Researcher: The target is a bacterial thiamine biosynthesis protein: MRAIVVNGRAMPIPGGGCVADLVEALGHTGKRIAVELNGDIVPRGRYRDVALNAGDHIEIVIAVGGG

The starting antibody Fv, numbered sequentially along its heavy (H:) and light (L:) chains, is: VH: QVQLPESGPRLVKPSETLSLTCSVSGESISNYLKLWTWIRQHPGKGLEWIGNIYVVGVTEYSPSLKTRLTISIDTSKNQFYLRLNSATAADTAVYYCARVDLLDGEEELIHRGMDVWGQGTTVTVSS VL: DIVMTQSPLSLPVTPGEPASISCRSSQSLLNSNGNNLLDWYLQKPGQSPQLLIYLASNRASGVPDRFSGSGSGTYFTLKISRVEAEDVGVYYCMQSHQSPYTFGQGTKVEIK

Modeller: All structures and outcomes here are computed predictions, not measurements.

Researcher: Is the H:Val58Trp variant worth pursuing for binding?

Modeller: No, it is predicted to bind far worse. In CDR-H2, H:Val58 rests against target Pro12 and Pro14. With tryptophan the antibody cannot be placed reliably, perhaps because the large ring has no room beside those rigid prolines.

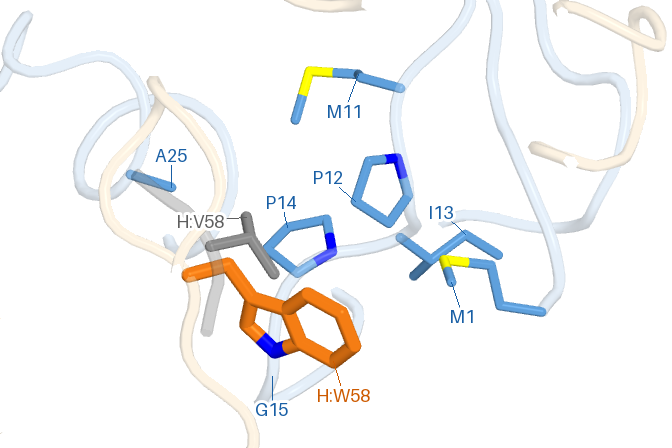
H:Val58Trp near target Pro12 and Pro14, with the old side chain gray, the new one orange and target residues blue. The close-ups each come from a single predicted structure, whose polar contacts are dashed; the text goes by what most predictions agree on, which may be fewer bonds.

Researcher: How would you rate H:Tyr54His: helps, hurts, or neutral?

Modeller: It helps predicted binding greatly and becomes the best design so far. This CDR-H2 tyrosine touches target Met1 and Pro12, while histidine keeps only Pro12. H:Leu35 now reaches target Met1 and H:Tyr32 reaches target Met11, though H:Leu109 loses target Ala10. The smaller ring may let its neighbours settle closer.

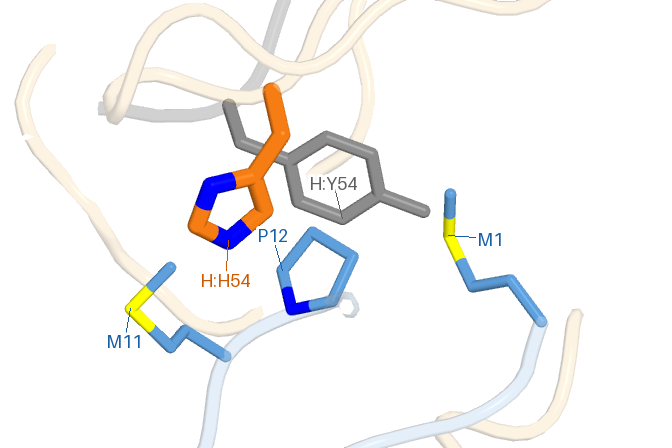
H:Tyr54His with target Met1, Met11 and Pro12.

Researcher: Does H:Val58Thr weaken binding?

Modeller: No, predicted binding looks about the same, so valine stays. Threonine keeps target Pro12 but loses Pro14. Its similar branched shape may explain the tolerance.

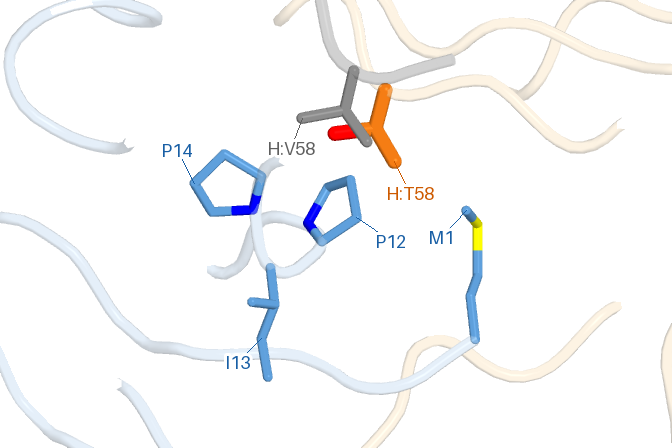
H:Val58Thr with target Pro12, Ile13 and Pro14.

Researcher: What happens to binding with H:Tyr32Ile/H:Val56Ser/H:Leu109Asn?

Modeller: It is predicted to fall sharply, with no dependable bound arrangement. Beforehand, H:Tyr32 in CDR-H1 touches target Arg9 and Met11, H:Val56 in CDR-H2 touches target Met11, Pro12 and Leu26, and H:Leu109 in CDR-H3 covers target Met11 and Pro12. Stripping hydrophobic surface from this shared patch is plausibly costly, but no single mutation can be blamed.

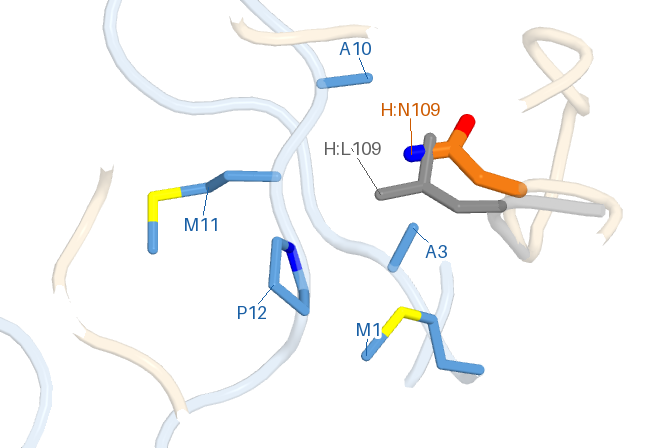
H:Leu109Asn laid onto the earlier design's pose, with target Met1, Met11 and Pro12.

Researcher: Is H:Leu109Met favourable or unfavourable for binding?

Modeller: Unfavourable in the prediction, so leucine stays. Methionine retains the backbone hydrogen bond to target Met1 and the contacts with Met11 and Pro12, and adds Ala10. H:Glu106 also gains contact with target Val5 and a backbone bond to Gly55. These additions don't explain the decline; leucine's shape may simply fit better.

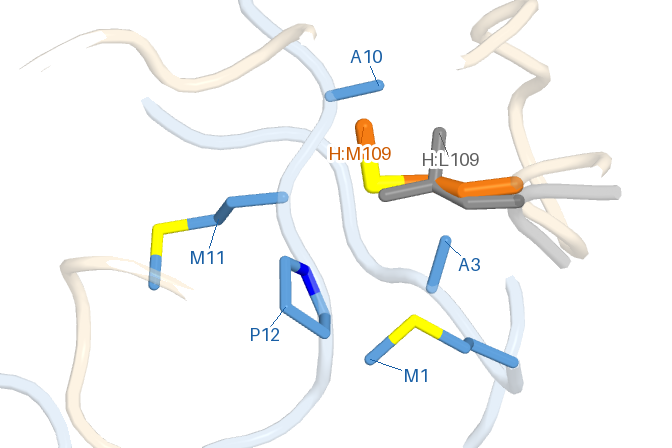
H:Leu109Met with target Met1, Ala10, Met11 and Pro12.

Researcher: Would you tag H:Leu35Tyr as better, worse, or a tie?

Modeller: Worse, by a wide predicted margin. Both side chains at this CDR-H1 position touch target Met1, so the contacts give no clear reason. A rigid aromatic ring may crowd a space that suits leucine.

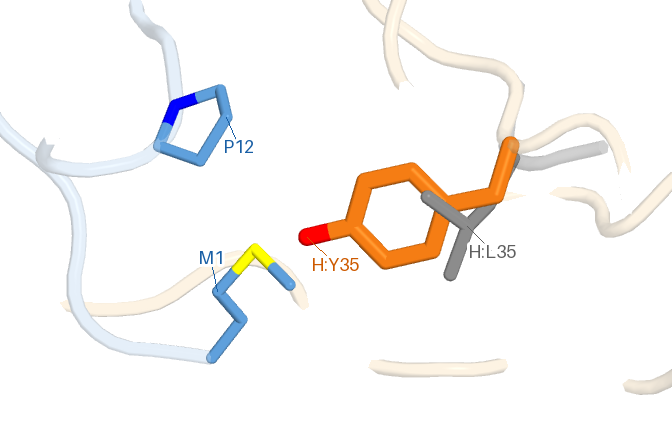
H:Leu35Tyr with target Met1 and Pro12.

Researcher: Is H:Leu109Ile worth pursuing?

Modeller: No, its predicted binding is far worse. Isoleucine preserves leucine's contacts and backbone bond while also lying against target Met1, Ala3 and Ala10. As with methionine, touching more does not help. Branching next to the backbone might strain the pairing with the target strand.

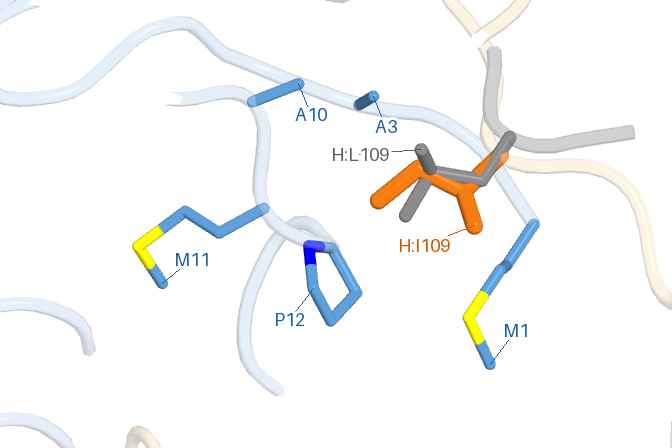
H:Leu109Ile with target Met1, Ala3, Ala10, Met11 and Pro12.

Researcher: How does H:Val58Asn rate?

Modeller: It hurts predicted binding, so valine remains. Asparagine keeps target Pro12 and hydrogen-bonds to the Ile13 backbone, but gives up Pro14, while H:Glu60 loses target Met1. The new bond apparently doesn't repay the lost packing.

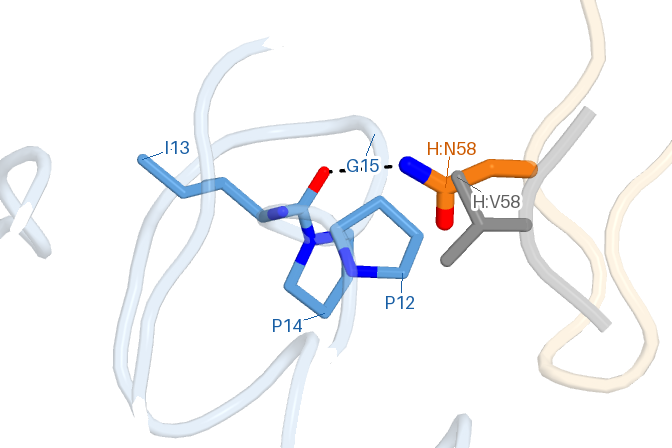
H:Val58Asn with target Pro12, Ile13 and Pro14.

Researcher: Does H:Gly57Asn/H:Asp104Ile weaken binding?

Modeller: No, it is predicted to strengthen it, and both mutations carry forward. In CDR-H2, H:Gly57 has no consistent contact, whereas asparagine grazes Ala25 on the target helix. In CDR-H3, H:Asp104 only brushes target Ala10, whereas isoleucine sits against it. A hydrocarbon side chain should suit alanine's methyl group better than a charge does, but the two effects can't be separated.

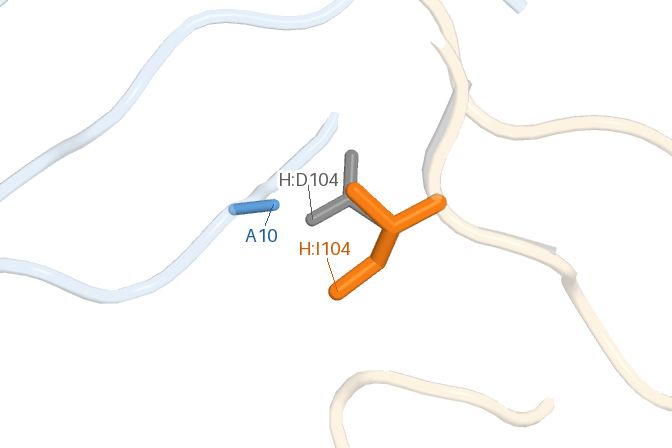
H:Asp104Ile with target Ala10.

Researcher: What happens to binding with H:Val58Thr on this background?

Modeller: It likely goes up, making this the best design so far. Threonine again keeps target Pro12 and loses Pro14, but now also touches Met1 and hydrogen-bonds to the Ile13 backbone. H:Val56 shifts from target Met11 to Pro14. Since this mutation was neutral earlier, the preceding pair of changes may position its hydroxyl more usefully.

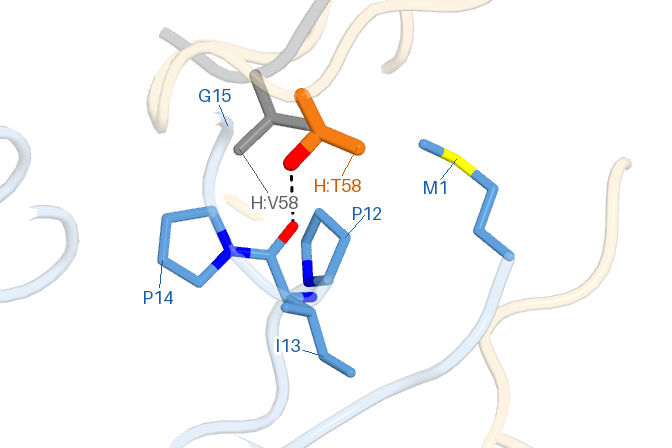
H:Val58Thr with target Met1, Pro12, Ile13 and Pro14.

Researcher: Is H:Tyr32Trp/H:His54Ser/H:Leu109Tyr favourable or unfavourable?

Modeller: Strongly unfavourable in the prediction, and no trustworthy complex emerges. H:Tyr32 had been touching target Arg9, Met11 and Leu26, while H:His54 and H:Leu109 shared target Pro12. Enlarging two side chains and shrinking the other may spoil the fit, though their separate roles are unknown.

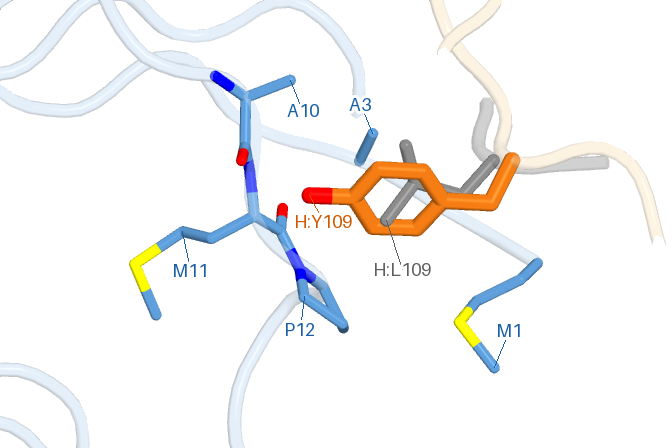
H:Leu109Tyr with target Met1, Met11 and Pro12.

Researcher: Better, worse, or a tie for H:Thr58Asn?

Modeller: Worse, as modelled, so threonine stays. Both residues touch target Met1 and Pro12 and bond to the Ile13 backbone, so the contacts don't distinguish them. Asparagine has now trailed both valine and threonine, suggesting a preference for a compact, branched shape.

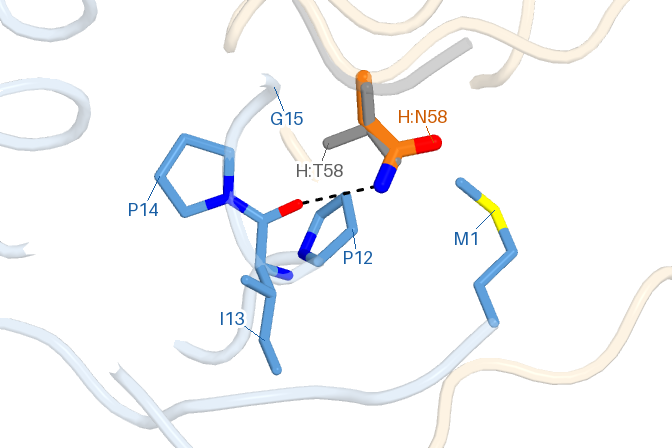
H:Thr58Asn with target Met1, Pro12 and Ile13.

Researcher: Is H:Tyr32Trp/H:Leu35Tyr/H:Leu102Asp worth pursuing?

Modeller: No, it is expected to bind far worse, and its placement is uncertain. H:Leu35 and the CDR-H3 residue H:Leu102 both lie against target Met1, whose nonpolar side chain is a poor partner for aspartate. H:Tyr32 is enlarged beside target Arg9, Met11 and Leu26. H:Leu35Tyr was damaging alone, but the others may contribute.

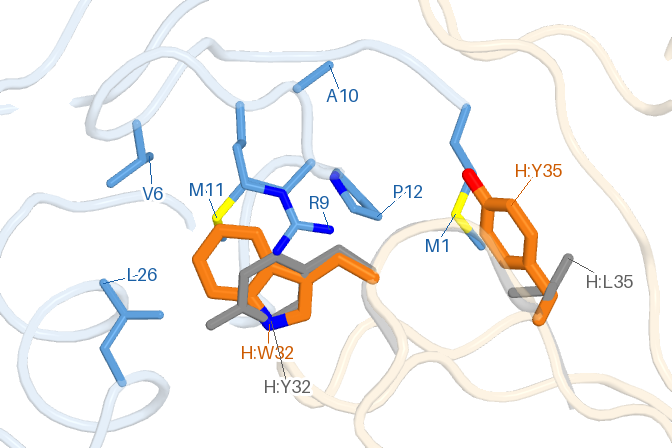
H:Tyr32Trp/H:Leu35Tyr with target Met1, Arg9, Met11 and Leu26.

Researcher: Does H:Glu108Tyr help, hurt, or make no difference?

Modeller: It hurts predicted binding badly. Either residue at this CDR-H3 position only skims target Met1, Arg2 and Ala3, so the contacts leave the drop unexplained. Glutamate might offer a longer-range attraction to target Arg2 or support the loop's shape.

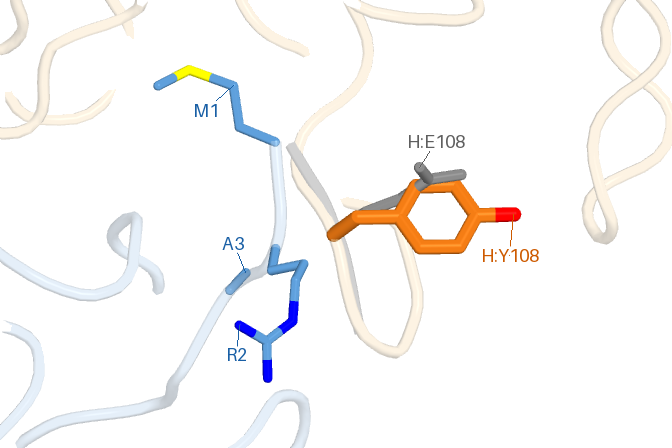
H:Glu108Tyr with target Met1, Arg2 and Ala3.

Researcher: Does H:Asn57Glu/H:Glu107Gly weaken binding?

Modeller: Yes, in the prediction it does, so neither is kept. H:Asn57 has by now a backbone hydrogen bond to target Gly15, which disappears with glutamate. In CDR-H3, H:Gly107 keeps the backbone bond to target Ala3 but lacks the side chain that lay against Ala54 and Gly55. H:Val56 returns from target Pro14 to Met11, and H:Leu109 gains target Ala3. Either mutation could account for the decline.

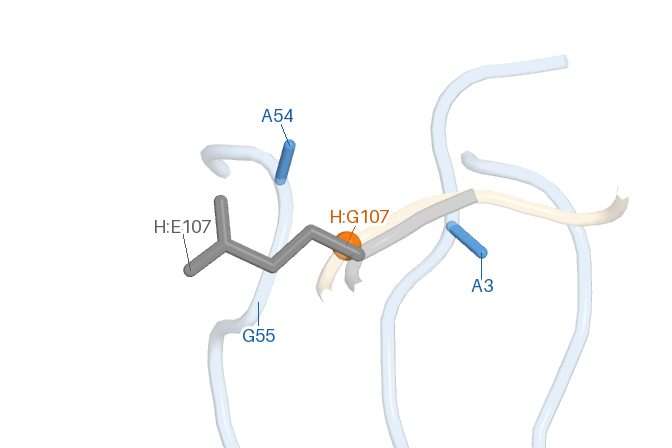
H:Glu107Gly with target Ala3, Ala54 and Gly55.

Researcher: What happens to binding with H:Tyr32Asp/H:Val55Phe/H:Arg112Gln?

Modeller: It likely goes up, and all three carry forward. H:Asp32 trades tyrosine's contacts with target Arg9, Met11 and Leu26 for a salt bridge to Arg9. In CDR-H2, H:Phe55 reaches target Leu26, where valine had no lasting contact. Position H:112 in CDR-H3 makes no steady contact either way, and H:Leu109 gains target Ala3. Aspartate and phenylalanine may divide tyrosine's job between charge pairing and hydrophobic packing, though no mutation is isolated.

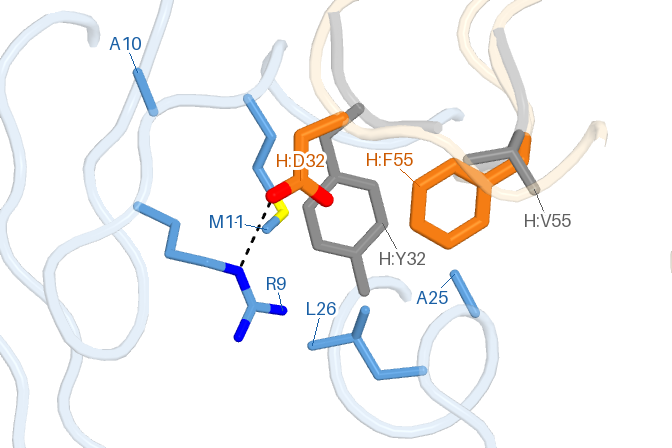
H:Tyr32Asp/H:Val55Phe with target Arg9, Met11 and Leu26.

Researcher: Is H:His54Phe/H:Leu109Phe favourable or unfavourable?

Modeller: Very unfavourable by prediction, with no reliable binding geometry. H:His54 touches target Pro12, and H:Leu109 touches target Ala3, Met11 and Pro12. Two larger rings may crowd that proline, consistent with the single mutations at both positions, though either could dominate.

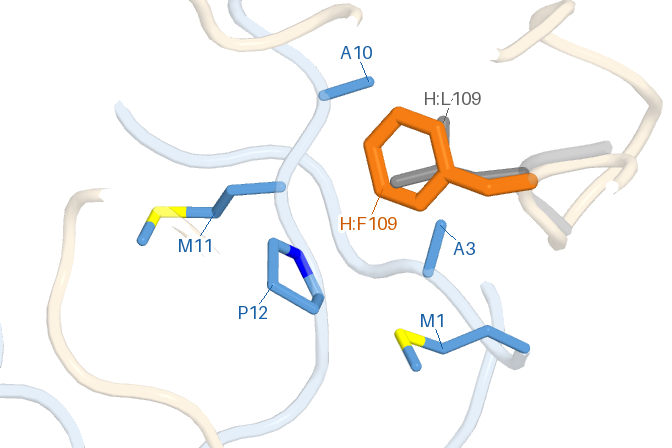
H:Leu109Phe with target Ala3, Met11 and Pro12.

Researcher: Which design comes out best overall?

Modeller: The one carrying H:Tyr32Asp/H:Tyr54His/H:Val55Phe/H:Gly57Asn/H:Val58Thr/H:Asp104Ile/H:Arg112Gln. It has a confidently modelled interface and far better predicted binding than the start: VH: QVQLPESGPRLVKPSETLSLTCSVSGESISNDLKLWTWIRQHPGKGLEWIGNIHFVNTTEYSPSLKTRLTISIDTSKNQFYLRLNSATAADTAVYYCARVDLLIGEEELIHQGMDVWGQGTTVTVSS VL: DIVMTQSPLSLPVTPGEPASISCRSSQSLLNSNGNNLLDWYLQKPGQSPQLLIYLASNRASGVPDRFSGSGSGTYFTLKISRVEAEDVGVYYCMQSHQSPYTFGQGTKVEIK

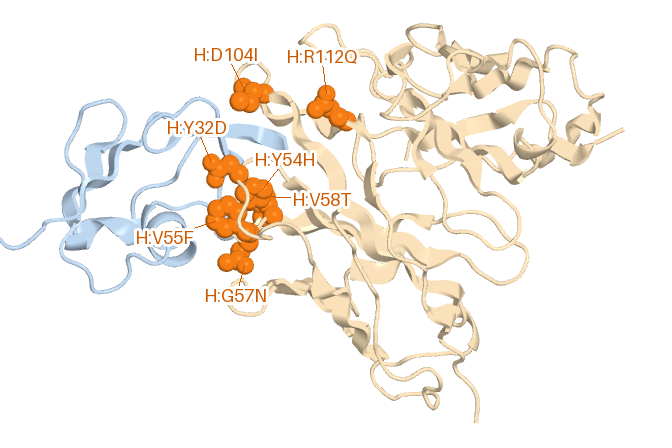
The whole final complex, with the target pale blue, the binder pale orange and side chains that differ from the start as orange spheres.

Researcher: What does this target want from a binder?

Modeller: The predictions favour a snug heavy-chain fit around target Met1, Met11 and Pro12, supported by backbone hydrogen bonds from H:Leu109 to Met1, H:Glu107 to Ala3 and H:Val56 to Gly15. They prefer leucine at H:35 and H:109, the smaller histidine ring at H:54, and compact threonine at H:58, which bonds to the target Ile13 backbone once H:Asn57 and H:Ile104 are present.

Around that core, they favour an acid at H:32 facing target Arg9, and hydrophobic residues at H:55 and H:104 against target Leu26 and Ala10, although these gains come only from combined mutations. Both glutamates, H:107 and H:108, look worth keeping.

The predictions argue against large aromatics at H:35, H:58 and H:108, asparagine at H:58, and even conservative replacements of H:Leu109, where extra contacts come with weaker modelled binding.